# Mutational analysis of a minibinder against a DUF3037 domain-containing protein

The target was a DUF3037 domain-containing protein from Comamonadaceae.

Target sequence: MNELCLYAIARFMPFVETEEFANVGVVLFAPAQRYFGFQLLADAPQRITQFFATLQAPVFQRAMHDLREELERLPSLFAQRDATAGMALWQELIKPKSSQIRFSTERIVLTEHPAEQLPQLYRRYVTHSPLPAQPAPNPGANPAPPNAITTP

Starting minibinder sequence: GIIEIKIKDEDLKDVVNGEDPLIIETDNYIIRVYPYEKDGYIMLEIEVLDKDGNELFPFPILFVLSKDGEQTRDVIVEDANGNEYTVRVRYRR

The two are predicted to dock like this:
Amino acid sequence: MNELCLYAIARFMPFVETEEFANVGVVLFAPAQRYFGFQLLADAPQRITQFFATLQAPVFQRAMHDLREELERLPSLFAQRDATAGMALWQELIKPKSSQIRFSTERIVLTEHPAEQLPQLYRRYVTHSPLPAQPAPNPGANPAPPNAITTP
Amino acid sequence: GIIEIKIKDEDLKDVVNGEDPLIIETDNYIIRVYPYEKDGYIMLEIEVLDKDGNELFPFPILFVLSKDGEQTRDVIVEDANGNEYTVRVRYRR
Repeated sequence: MNELCLYAIARFMPFVETEEFANVGVVLFAPAQRYFGFQLLADAPQRITQFFATLQAPVFQRAMHDLREELERLPSLFAQRDATAGMALWQELIKPKSSQIRFSTERIVLTEHPAEQLPQLYRRYVTHSPLPAQPAPNPGANPAPPNAITTP
Repeated sequence: GIIEIKIKDEDLKDVVNGEDPLIIETDNYIIRVYPYEKDGYIMLEIEVLDKDGNELFPFPILFVLSKDGEQTRDVIVEDANGNEYTVRVRYRR
């Protein structure tokens, strides 16, 4: 059964005056399933440190740490809410705020499996270097990460 | 493209009571708004149709509004051909 999901891209925007940002994560909400999930960069990849060359690495790490702490509380909160209350919480989460983390305008996707959709969106919007082939299914050890170039 | 839907609180009075949907016709679209009120919020389910009556998107677009003040909400959706639209609801009391 296809489920309607809403998603948004988390953007790191450390300098408001330039409005320059880098995508750092995805949040996804499936109202009918009361499902909330997220996936964030774990470390600052070279593209972020080179693009924001004057930014000290602890600034990014702190912003991502705070975001992760906030998002980790949400799955249980969404699971406890009906669709109306869940939509209200979702819209409050993603609305524009004075913060170094800003969310994109929300988007819609239909999927049979919201939790499996999340890494696909993450790869599309956050990582741009899918890696390794899966041509031979075993030898099995595509090291968990590469696709996951920045999977937490 | 942008599809803008302007709704006043008075437009929703009879529709929120379970009557027919609010119908908004623009030059290019027929828009059906199905409101549902609960716990001080208004959920809107929005269908966008072309002038031939065909659904532009294969799903309704969902918004939640509080009953307080003026609000604008946007959602980005793709049609079957991958064309992006911003669907914008502007609500005022």

All structures were modelled, and all effects on binding were predicted from those models rather than measured.

## The central strands

Round 1 combined V64H and V75H. Binder V64, on strand 5, rested against the target's helical residues M87 and A88, while binder V75, on strand 6, met target E106 and I108. The interaction was predicted to lose much of its strength relative to the starting design, which remained the current lead. The variant could not be placed reliably on the target. Bulky, polar imidazole rings may fit poorly at one or both sites.

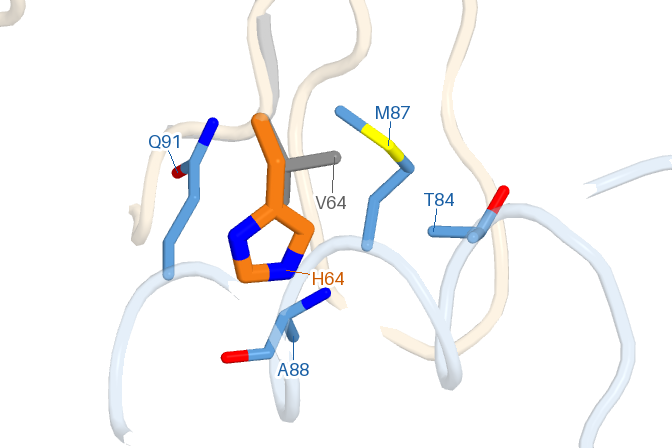
V64H overlaid on the earlier pose, with the old side chain in gray, the new one in orange, and target T84, M87, A88 and Q91 in blue. Here and below, any dashes link polar atoms that lie close in one sampled model; some don't hold up in repeat predictions, and the text doesn't count them.

Round 2 introduced E78F on strand 6, where the glutamate only grazed target R124. Versus the current lead, the variant was expected to be a far weaker binder. No dependable binding mode emerged. Despite the marginal contact, an acidic side chain may suit the vicinity of that arginine better than an aromatic ring.

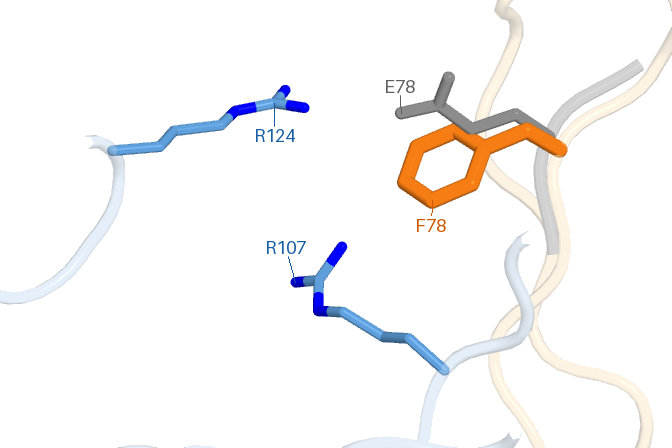
E78F overlaid on the earlier pose, with target R107 and R124.

## The face against the target helix

Round 3 tested V64L, replacing the valine that lay against target M87 and A88. With V64L in place, the binder was predicted to outbind the current lead, and the mutation was carried forward. Leucine kept those contacts and also reached target Q91, suggesting that a longer aliphatic side chain covered more of the helix surface.

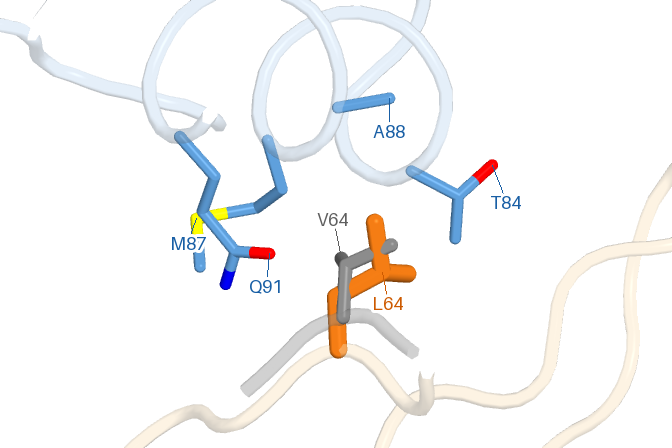
V64L with target T84, M87, A88 and Q91.

Round 4 paired M43F with I61L. In the current lead, binder M43 on strand 4 contacted target T84 and M87, and binder I61 on strand 5 contacted target I108. Predicted binding deteriorated sharply. The phenylalanine retained only M87, the leucine scarcely reached I108, and binder R73 lost its contact with target Q91. A potentially repulsive approach of binder D39 to target D82 also disappeared, but poorer packing apparently outweighed any relief. Neither mutation could be blamed individually.

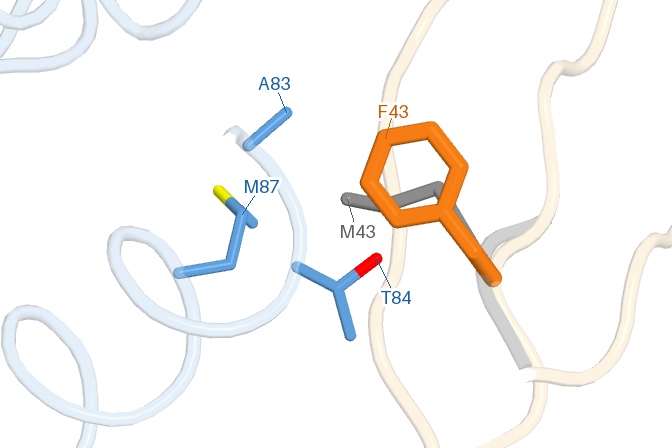
M43F with target A83, T84 and M87.

Round 5 made K38A on strand 3, where the lysine formed a salt bridge with the target loop residue D82. In the model, the sequence containing K38A bound more loosely than the current lead. Alanine touched target T84 instead, while binder M43 and R73 lost their contacts with target T84 and Q91, respectively. The site probably benefits from a polar interaction that a methyl group cannot supply.

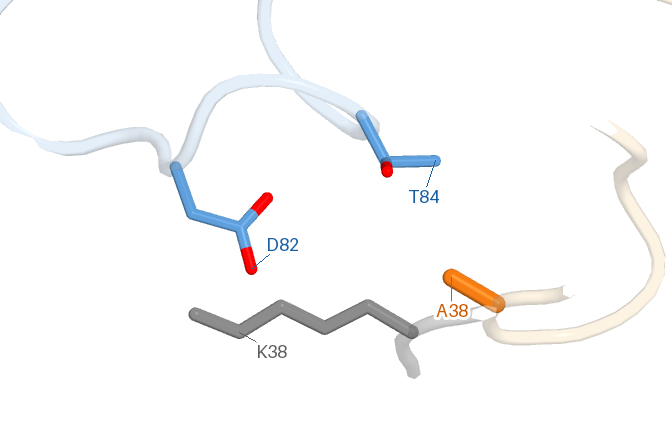
K38A with target D82 and T84.

Round 6 combined M43I and L64P. The methionine had contacted target T84 and M87, and the leucine target M87, A88 and Q91. The computed interaction was much weaker than that of the current lead, and the complex had no reliable geometry. Proline lacks a backbone amide hydrogen and may have distorted strand 5, although the branched isoleucine could also have contributed.

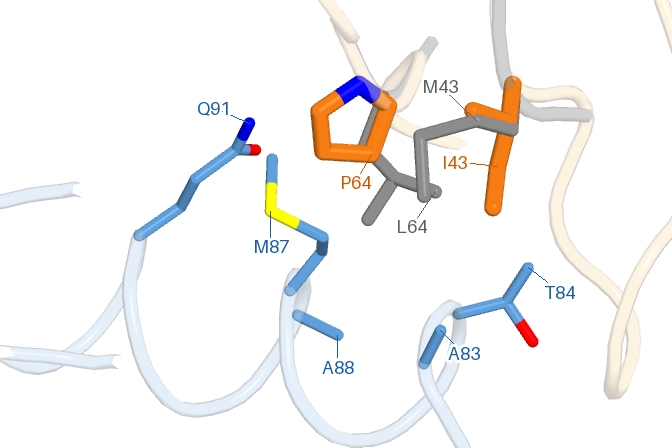
L64P and M43I overlaid on the earlier pose, with target A83, T84, M87, A88 and Q91.

## The strand pairing and its periphery

Round 7 introduced T72V and V75T on strand 6. Binder T72 had no persistent target contact, whereas V75 lay against target E106 and I108. Versus the current lead, the variant was predicted to be the stronger binder, and both mutations were retained. The new threonine preserved the valine's contacts and added a hydrogen bond to E106. Elsewhere, binder L62 and L64 gained contacts with target M87 and T84, respectively, and binder I61 lost target I108. A hydroxyl group on a valine-sized side chain plausibly suited this partly polar site, though a contribution from T72V could not be excluded.

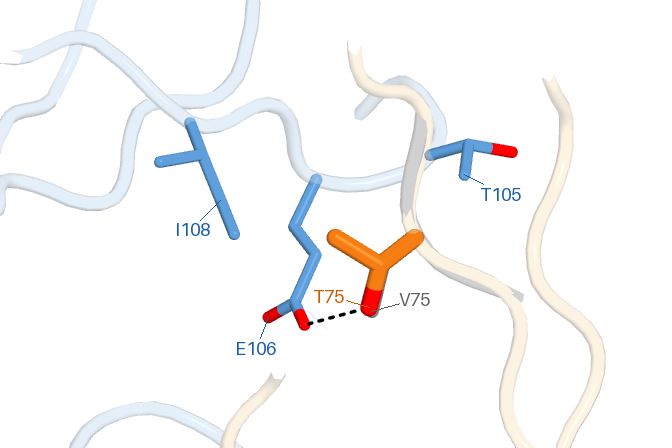
V75T with target T105, E106 and I108.

Round 8 paired K13E, in the binder's first helix, with A80L, in a loop. Neither original residue consistently touched the target. With both in place, the binder was predicted to underperform the current lead by a wide margin. Its position on the target became uncertain, and the contacts offered no explanation.

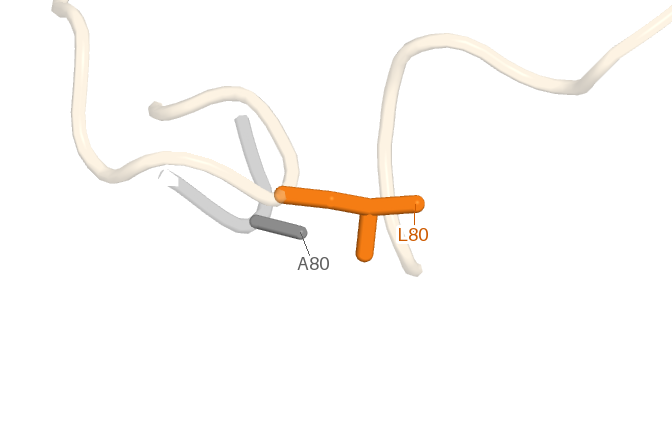
A80L overlaid on the earlier pose, with no target residue near enough to be drawn.

Round 9 tested F59I with I76H. The binder loop residue F59 covered target L4, I108 and L110. Binder I76 lay against target T105 and R107, and its backbone was hydrogen-bonded to that of target E106 and I108. Modelled binding fell far below that of the current lead, with no well-defined complex. Reduced coverage of the hydrophobic patch, disturbance of the strand pairing, or both could have been responsible.

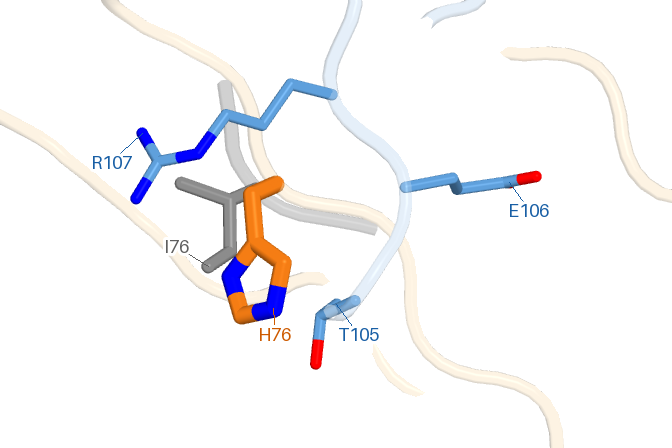
I76H overlaid on the earlier pose, with target T105, E106 and R107.

## The loop at the hydrophobic patch and the following strands

Round 10 introduced P60K, replacing a loop proline that rested on target L4. The sequence containing P60K was predicted to bind far more loosely than the current lead. No trustworthy arrangement of the two chains was obtained, so the lysine's contacts could not be assessed and the cause remained unclear.

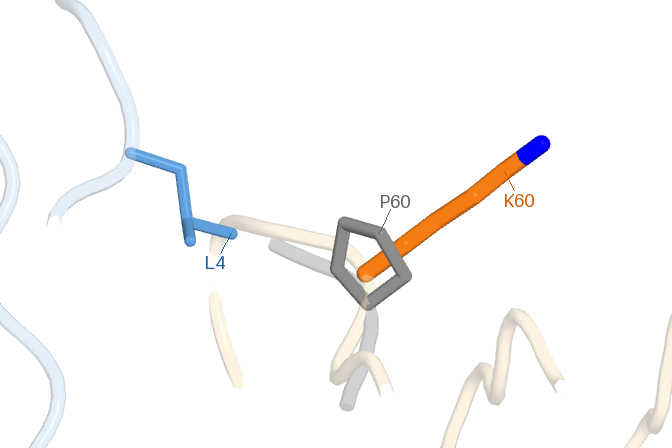
P60K overlaid on the earlier pose, with target L4.

Round 11 combined P60K with S66K, changing both the proline beside target L4 and a strand 5 serine that had no lasting target contact. The interaction was predicted to gain strength over that of the current lead, and both mutations were carried forward. Binder K60 only brushed L4, and K66 found no stable partner. Binder I61 regained target I108, and binder L64 formed a backbone hydrogen bond to target Q91, while binder Y41, P58 and L62 lost target A85, L110 and M87, respectively. Comparison with round 10 showed that S66K made the difference when K60 was present, perhaps indirectly, since neither lysine's contacts explained the gain.

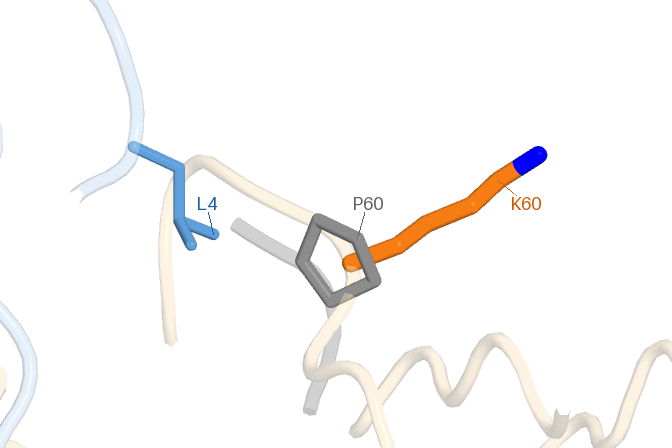
P60K with target L4.

Round 12 paired R73M with I76Y on strand 6. Binder R73 had only a glancing contact with target Q91, while binder I76 sat against target T105 and R107 within the strand pairing. Versus the current lead, the variant was expected to be the weaker binder. The methionine contacted target Q91 and E106, binder L62 regained target M87, and binder K66 formed a salt bridge with target E92. However, the tyrosine lost T105 and the backbone hydrogen bond to target I108. Binder I61 also left I108, and the salt bridge from binder E84 to target R107 broke. Losses along the target strand probably outweighed the gains, though the two mutations were not separated.

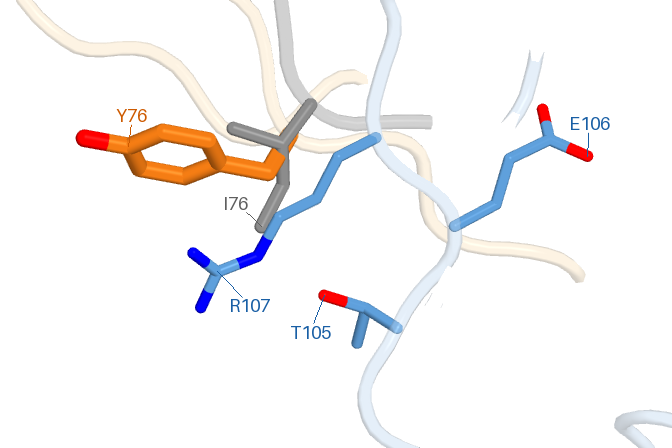
I76Y with target T105, E106 and R107.

Round 13 made K60M, replacing the lysine that lightly touched target L4. With K60M in place, the binder was predicted to fall far short of the current lead, and it adopted no convincing position on the target. Proximity to a leucine apparently did not make this a useful site for a flexible hydrophobic side chain, but the lysine's slight contact did not explain so large a loss.

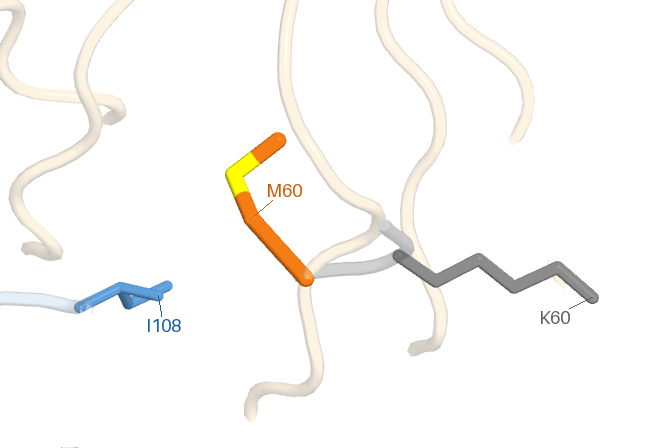
K60M overlaid on the earlier pose, with target I108.

Round 14 combined F59A and E78Q. The phenylalanine had covered target L4, I108 and L110, and the glutamate had just reached target R124. Computed binding deteriorated greatly versus the current lead, leaving the binding mode unresolved. Removing the ring from the hydrophobic patch was a likely cause, but neutralizing the charge near R124 may also have mattered.

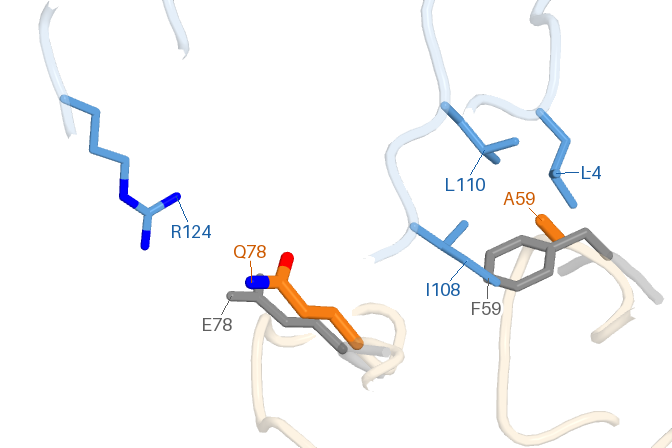
F59A and E78Q overlaid on the earlier pose, with target L4, I108, L110 and R124.

## Polar and charged positions around the interface

Round 15 tested K38N at the lysine that paired with target D82. The sequence containing K38N was predicted to bind about as tightly as the current lead and was not adopted. Asparagine exchanged the salt bridge for a hydrogen bond to target T84. Together with K38A, this suggested that a polar contact mattered here more than the positive charge itself.

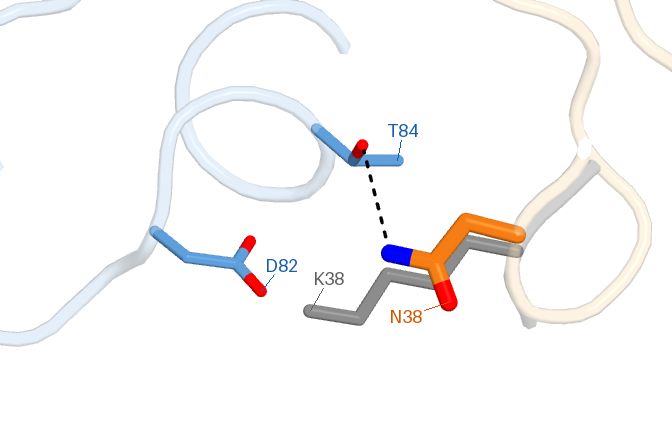
K38N with target D82 and T84.

Round 16 introduced T75K and E78R. Binder T75 had hydrogen-bonded to target E106 and lain against both E106 and I108, while binder E78 had grazed target R124. The modelled interaction lost strength against that of the current lead. The lysine formed a salt bridge with E106 but gave up I108, and the arginine brought a like charge close to R124. Lost packing, repulsion or both may have outweighed the new salt bridge and a renewed contact between binder R73 and target Q91.

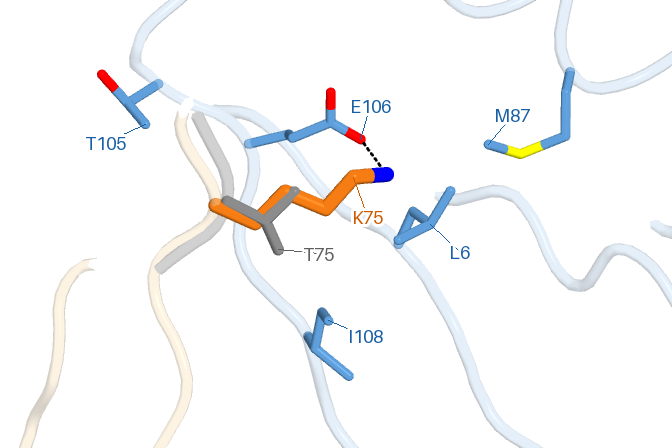
T75K with target L6, M87, T105, E106 and I108.

Round 17 made K60P, returning the lysine at the edge of target L4 to proline while keeping binder K66. Versus the current lead, the variant was predicted to be a far weaker binder, and no credible complex was found. Thus K60 without K66 and K66 without K60 both fared poorly. The lysines appeared to depend on each other, for reasons the contacts did not reveal.

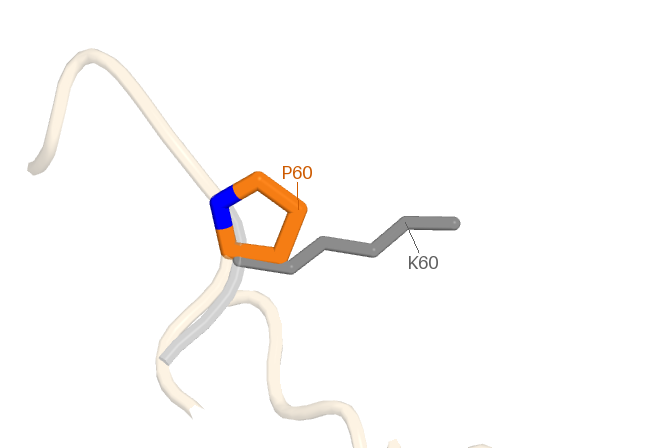
K60P overlaid on the earlier pose, with no target residue close enough to be shown.

## The complete interface

The best design overall came from round 11 and carried P60K, V64L, S66K, T72V and V75T. It was predicted to bind far better than the starting design, and its interface was modelled with confidence.

Final sequence: GIIEIKIKDEDLKDVVNGEDPLIIETDNYIIRVYPYEKDGYIMLEIEVLDKDGNELFPFKILFLLKKDGEQVRDTIVEDANGNEYTVRVRYRR

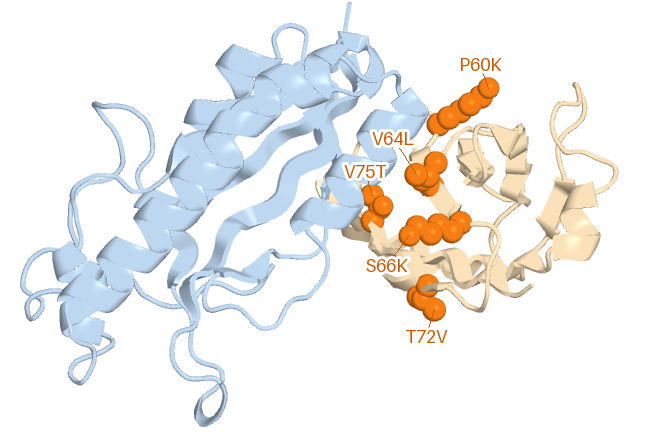
The final complex, with the target in pale blue, the binder in pale orange, and side chains that differ from the start as orange spheres.

The predictions favor a binder that covers two hydrophobic surfaces and pairs with the target's backbone. Binder Y41, M43 and L64 cover the target helix around T84, M87 and A88, with leucine preferred to valine at position 64. The aromatic binder residue F59 spans target L4, I108 and L110, and the aliphatic binder residues I61 and V77 also meet I108. Binder I76 supplies the backbone hydrogen bonds to target E106 and I108.

Around this core, the models favor lysine or asparagine at binder position 38 to engage target D82 or T84. They probably also favor a small hydrogen-bonding threonine at binder position 75 beside target E106, and acidic residues at binder positions 78 and 84 near target R124 and R107. Lysines at binder positions 60 and 66 are favored as a pair.

The predictions argue against alanine at binder position 38, methionine at 60, phenylalanine at 78, or splitting the lysine pair. Less certainly, because these mutations were tested only in combination, they also disfavor shrinking binder F59, replacing M43 or I61, and placing proline or histidine at 64, bulky polar residues at 75, or aromatic rings at 76.